# Reshaping a nanobody's interface with CutA

The target is the divalent-cation tolerance protein CutA from Alphaproteobacteria, and the binder is a 126-residue nanobody.

Target sequence: MTEALRLLYVTTADAEEARSIGRAAVEAGLAACANVLPAMTSIYRWQGAVEEAGEAVLILKTRAALVAAATDLIRERHSYDLPCVVALPIVGGNRGFLDWIVAETGPRDAR

Starting nanobody: QVQLVESGGGPVEAGGSLRLSCAASGRTFDKYSFAWFRQAPGKEREFLSVLNRSGKIISIADSVKGRFTMSRDPAKITVYLQMNGLKPEDTAVYYCAAAGLAAIRPMRKESDYDDWGQGTQVTVSS

Residues are numbered sequentially along each chain, not by an antibody scheme. The site on CutA includes strand residues Tyr44 to Trp46 and Glu51 to Glu55, loop residues Ala13, Gln47 and His78 to Leu82, and a few helical neighbors. It offers aromatic rings, acidic side chains and exposed backbone, which the nanobody meets mainly through CDR2 and CDR3.

All structures and binding effects described here come from calculation, with no experiment behind them. Every substitution is in the nanobody, and each mutant is built from and compared with the current lead, initially the starting sequence.

## 1. R53N/R105E

The predicted effect of R53N/R105E is negative. In the lead, Arg53 of CDR2 rests against target Asp81 and hydrogen-bonds to it through its backbone, while Arg105 of CDR3 lies against target Tyr44. The mutant cannot be placed reliably, so its contacts are unknown. Removing two positive charges and adding a negative one may suit this acidic surface poorly.

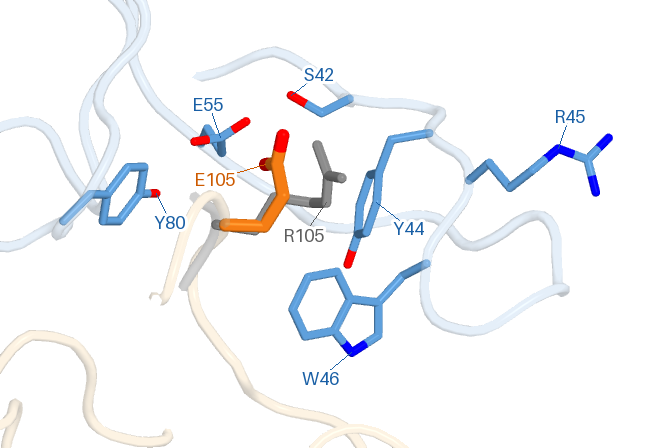
R105E near target Tyr44, Trp46 and Glu55, with the old side chain gray, the new one orange and target residues blue. The close-ups each come from a single predicted structure, whose polar contacts are dashed; some don't hold up in repeat predictions, and the text doesn't count them.

## 2. R53D/R105Y/P106I/R108Y

R53D/R105Y/P106I/R108Y is strongly disfavored by the calculation. Besides the same two arginines, it replaces CDR3's Pro106, which sits against target Ala53, Glu55 and Tyr80, and Arg108, which hydrogen-bonds to the backbone of target Ala13 and Gly54. No dependable binding geometry emerges. Repulsion from target Asp81 and loss of proline's rigidity are plausible but inseparable causes.

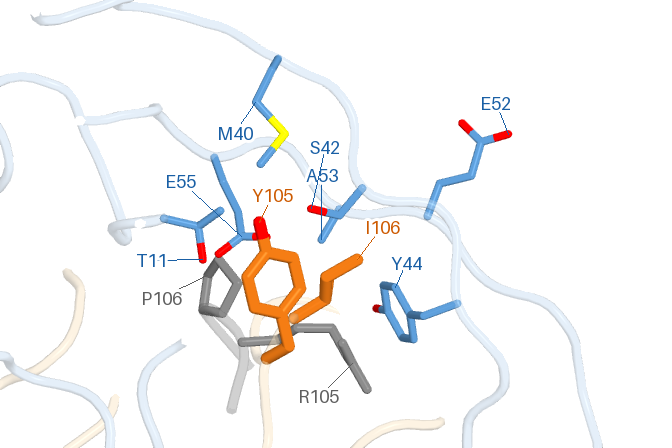
R105Y and P106I, laid onto the earlier design's pose, near target Tyr44, Ala53 and Glu55.

## 3. I58N

For I58N, the predicted effect is negative. Ile58 in CDR2 nestles against target Ser79 and Tyr80. The mutant's placement is uncertain, but asparagine is similar in size and much more polar, which suggests that a hydrophobic surface is useful beside that tyrosine.

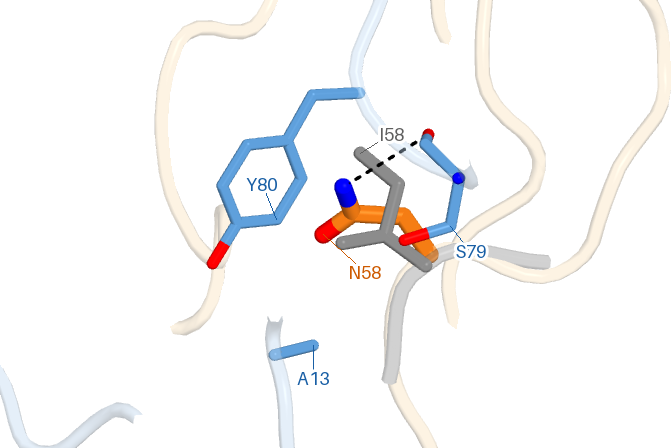
I58N beside target Ser79 and Tyr80.

## 4. A102G

A102G is disfavored by the calculation. Ala102 in CDR3 only grazes target Trp46, Asp81 and Leu82, and the mutant has no trustworthy model, so contacts explain little. Glycine may loosen the backbone just before the nanobody's Ala103, which hydrogen-bonds to target Asp81 and Leu82.

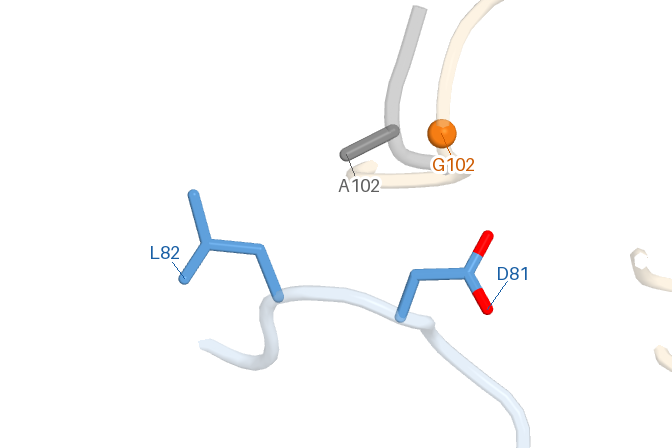
A102G near target Asp81 and Leu82.

## 5. R53Y/K56E/K109R/D114L

Together, R53Y/K56E/K109R/D114L have a large negative predicted effect. Along with Arg53's contact with target Asp81, several hydrogen bonds are at stake: CDR2's Lys56 to the backbone of target Glu76 and His78, and CDR3's Lys109 and Asp114 to the target's Glu52 backbone and Gln47, respectively. The complex is poorly defined. Charge reversal at 56 is one suspect, since glutamate cannot replace lysine as a donor to backbone carbonyls.

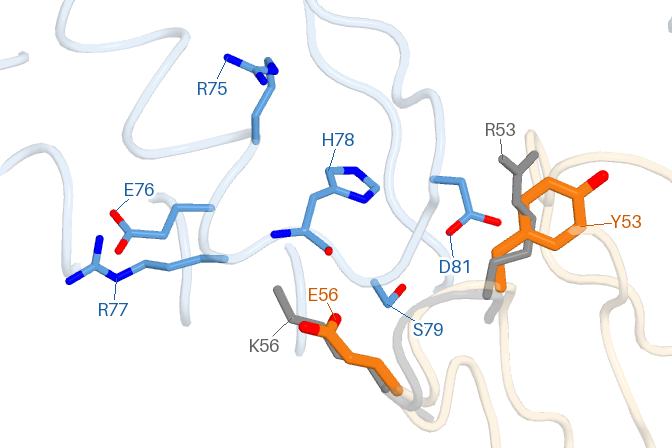
K56E and R53Y near target Glu76, His78 and Asp81.

## 6. R105G

With R105G, the predicted effect is positive. Arg105 gives up its packing against target Tyr44, and glycine merely brushes Tyr44, Glu55 and Tyr80. The neighboring Ile104, already against target Leu82, now reaches Tyr44 and Trp46 too. Meanwhile, the nanobody's Pro106 loses target Tyr80, and its Ser111 loses a hydrogen bond to target Glu51.

Removing a side chain apparently lets the loop settle with its isoleucine against the aromatic rings, which may outweigh those losses. This mutant becomes the current lead.

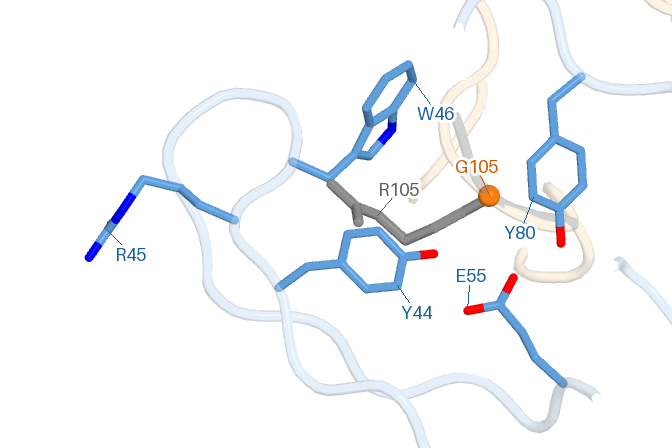
R105G near target Tyr44, Glu55 and Tyr80.

## 7. A99N/L101W/A102L/D112N

The CDR3 mutant A99N/L101W/A102L/D112N is favored by the calculation. Where Ala99 had no lasting contact, Asn99 lies against target Trp46 and hydrogen-bonds to Gln47. Trp101 covers those same two residues, as leucine did, with a broader surface. Leu102 keeps alanine's contact with target Asp81 and adds a hydrogen bond from its backbone to Trp46.

Asp112 hydrogen-bonded to target Trp46 but placed a negative charge near Glu51. Neutral Asn112 instead rests against Trp46 and hydrogen-bonds to Glu51. The nanobody's Lys109 also gains a salt bridge to that glutamate, while its Asn52 stops leaning on target Asp81. Relieved repulsion and fuller coverage of Trp46 could both contribute, though no substitution can be credited alone. All four are carried forward.

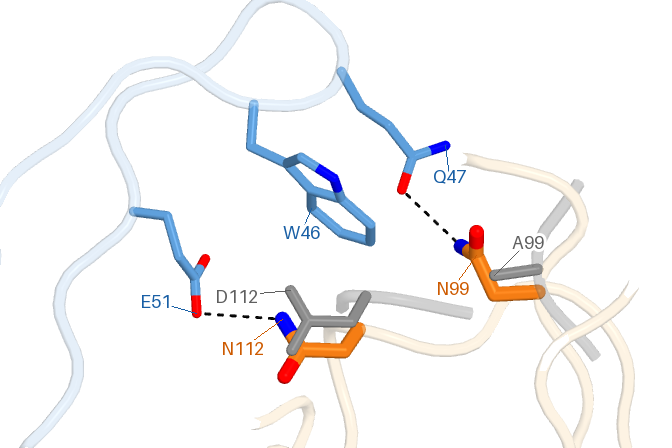
D112N and A99N around target Trp46, Gln47 and Glu51.

## 8. S54R

The predicted effect of S54R is neutral. Ser54 in CDR2 has no persistent partner, whereas arginine hydrogen-bonds to the backbone of target His78 and Tyr80. However, the nanobody's Lys56 loses its own bond to His78, so the gain may be largely an exchange of donors. The lead keeps serine.

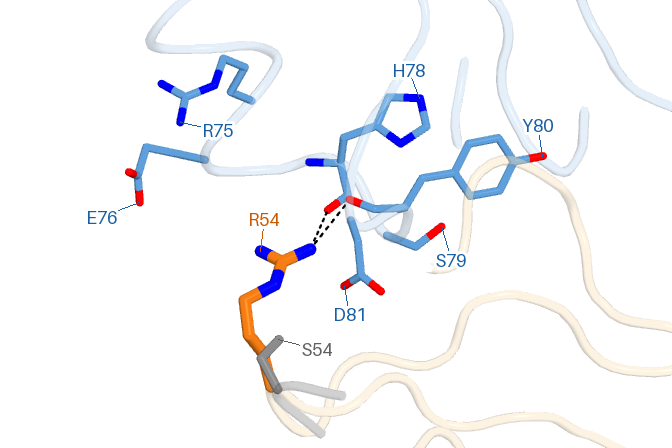
S54R near target His78 and Tyr80.

## 9. G105I

G105I has a negative predicted effect. Unlike glycine, isoleucine presses against target Tyr44 and Trp46, and the Pro106 and Ser111 contacts lost in mutant 6 return. In exchange, the nanobody's Ile104 loses target Tyr44, Asn99 loses its hydrogen bond to Gln47, and Leu102 loses its backbone bond to Trp46. A side chain here seems to displace more valuable interactions, so Gly105 stays.

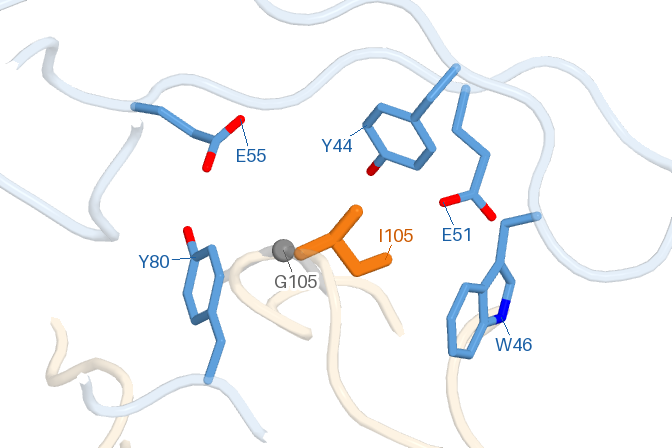
G105I near target Tyr44 and Trp46.

## 10. R53L/N99K/L102A/K109R

R53L/N99K/L102A/K109R is heavily disfavored by the calculation. It alters Arg53 and Leu102, both against target Asp81, along with Asn99 beside target Trp46 and Gln47, and Lys109, the partner of target Glu51. Without a reliable model, the cause stays open. Lysine may be too long for Asn99's niche, and arginine preserves Lys109's charge but not its shape.

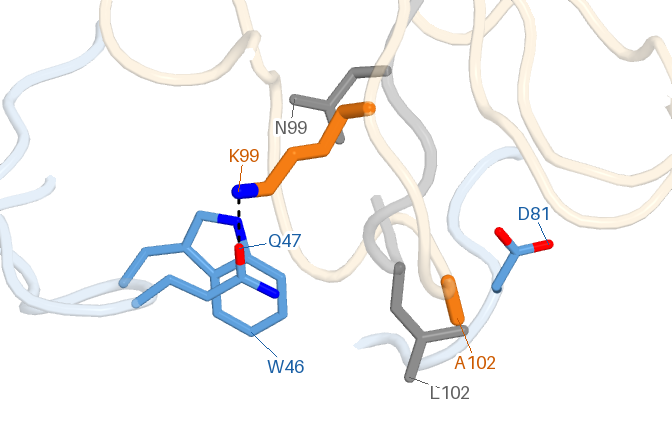
L102A and N99K near target Trp46, Gln47 and Asp81.

## 11. I58P/I104F

For I58P/I104F, the predicted effect is strongly negative. Yet Pro58 still meets target Ser79 and Tyr80, and Phe104 still meets target Tyr44, Trp46 and Leu82, just as the isoleucines did. The contacts therefore do not explain the result. Proline might strain the CDR2 backbone, or the rigid phenyl ring might fit less snugly.

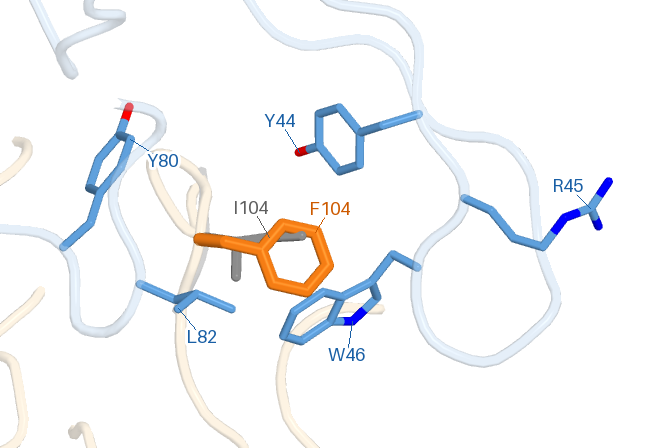
I104F among target Tyr44, Trp46 and Leu82.

## 12. N52D/R108V

N52D/R108V carries a large negative predicted effect. In the lead, CDR2's Asn52 hydrogen-bonds to the backbone of target Ser79, and Arg108 to that of target Ala13 and Gly54. The mutant's position is unresolved, but neither new side chain is a hydrogen-bond donor, and aspartate would bring negative charge near target Asp81.

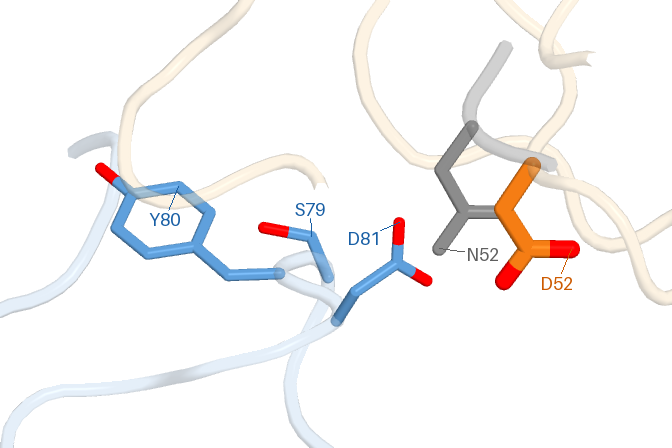
N52D near target Ser79 and Asp81.

## 13. I104T

I104T is disfavored by the calculation. Ile104 spans target Tyr44, Trp46 and Leu82, while threonine retains only Leu82. Both residues are beta-branched, so threonine's shorter reach and polar hydroxyl probably account for the difference in this hydrophobic patch.

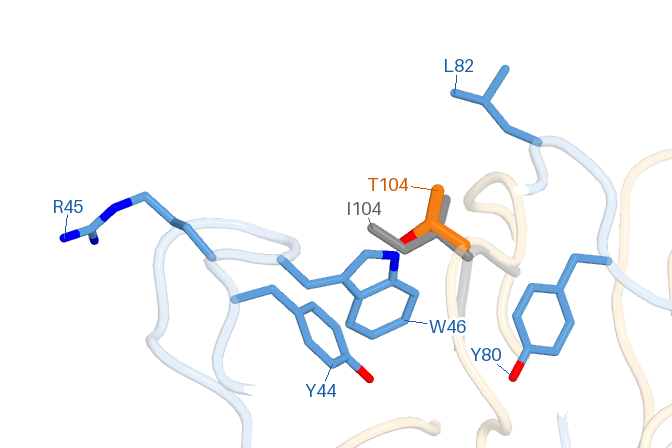
I104T among target Tyr44, Trp46 and Leu82.

## 14. N52G/A103S

The predicted effect of N52G/A103S is positive. Gly52 forfeits asparagine's hydrogen bond to target Ser79 and makes no stable contact. In CDR3, Ser103 preserves alanine's backbone hydrogen bonds to target Asp81 and Leu82, and its hydroxyl adds bonds to both the side chain and backbone of Asp81.

A small donor suits an aspartate held this close. Glycine may also make room nearby, and neither substitution is tested alone. Both enter the current lead.

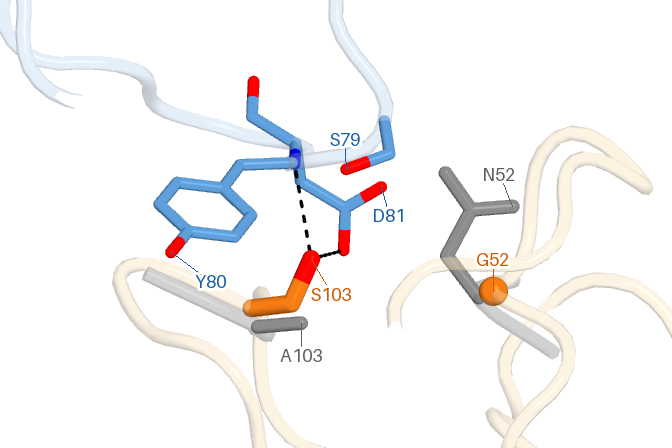
A103S and N52G near target Ser79, Tyr80 and Asp81.

## 15. G105F/R108F

G105F/R108F is sharply disfavored by the calculation, and no convincing complex is obtained. One phenyl ring replaces the glycine that skims target Tyr44, and the other replaces the arginine bonded to target Ala13 and Gly54. Crowding at 105 would agree with mutant 9, and losing the donor at 108 could add to the cost.

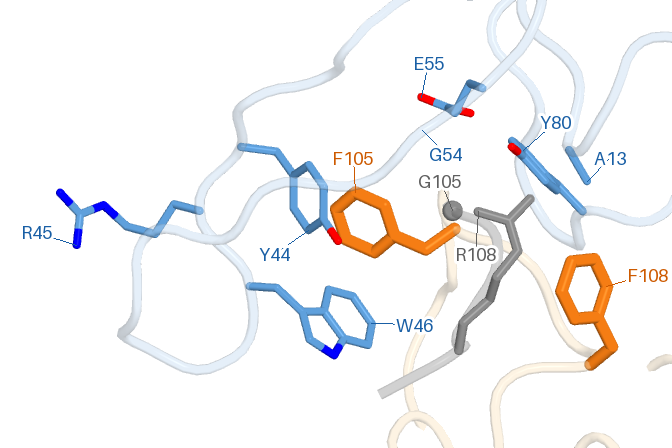
G105F and R108F near target Tyr44, Trp46, Ala13 and Gly54.

## 16. K109Y/N112Y

With K109Y/N112Y, the predicted effect is markedly negative. Lys109 forms a salt bridge with target Glu51 and bonds to the Glu52 backbone, while Asn112 touches target Trp46 and hydrogen-bonds to Glu51. The mutant cannot be positioned with confidence. Uncharged tyrosine cannot supply the salt bridge, and two rings may overfill this polar corner.

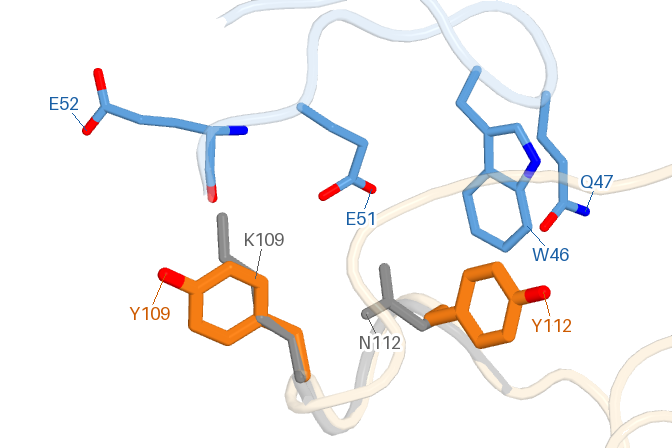
K109Y and N112Y, laid onto the earlier design's pose, near target Trp46, Glu51 and Glu52.

## 17. R108Y

R108Y is disfavored by the calculation. Tyrosine keeps a hydrogen bond to the backbone of target Gly54 and gains contact with target Ala53, but loses arginine's bond to Ala13. A single hydroxyl apparently cannot bridge the two backbone segments as a guanidinium group does, and the positive charge is lost too. The lead keeps Arg108.

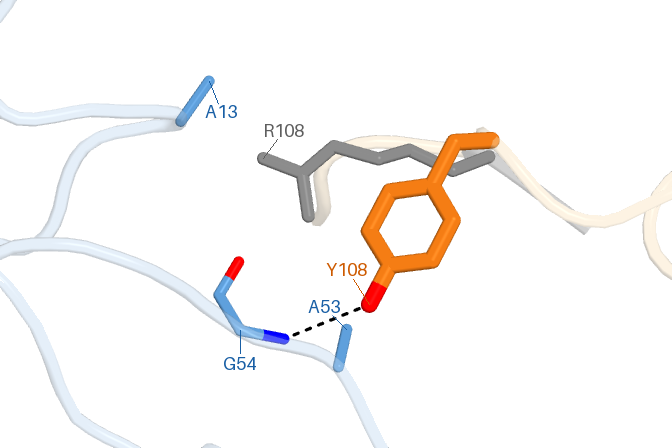
R108Y near target Ala13, Ala53 and Gly54.

## What CutA wants from a binder

The best design is mutant 14, which carries N52G/A99N/L101W/A102L/A103S/R105G/D112N. Its predicted binding is far better than that of the starting nanobody, and its interface is modelled with confidence.

Final nanobody: QVQLVESGGGPVEAGGSLRLSCAASGRTFDKYSFAWFRQAPGKEREFLSVLGRSGKIISIADSVKGRFTMSRDPAKITVYLQMNGLKPEDTAVYYCAANGWLSIGPMRKESNYDDWGQGTQVTVSS

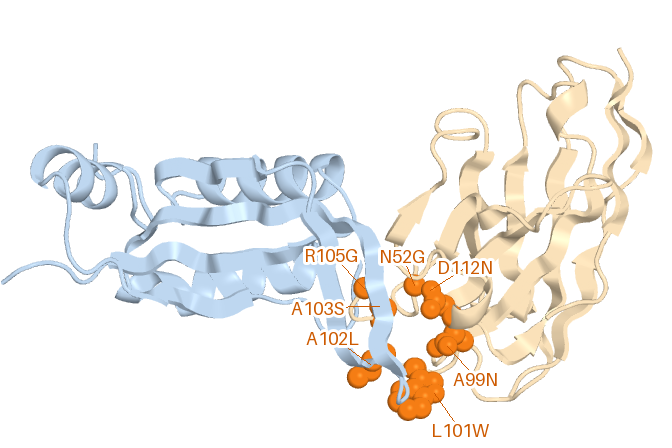
The final complex, with the target pale blue, the nanobody pale orange and side chains that differ from the start as orange spheres.

The predictions favor a CDR3 that wraps target Trp46, here using Asn99, Trp101, Ile104, Met107 and Asn112. Position 104 does best with a branched hydrophobic side chain that also reaches target Tyr44 and Leu82, and glycine at 105 seems to give it room. In CDR2, hydrophobic Ile58 suits target Tyr80.

Around that core, the calculations favor well-placed hydrogen-bond donors. Ser103, supported by Leu102, engages target Asp81. Lys109 and neutral Asn112 pair with target Glu51, while Arg108 and Lys56 bond to exposed target backbone. Several of these preferences rest on combined substitutions, so they are less certain than those at 58, 104, 105 and 108.

The predictions argue against bulk at 105, glycine at 102, small polar residues at 58 or 104, aromatic replacements for the donors at 108, 109 and 112, and probably negative charge near target Glu51 or Asp81. They favor a new contact only when it adds more than it displaces.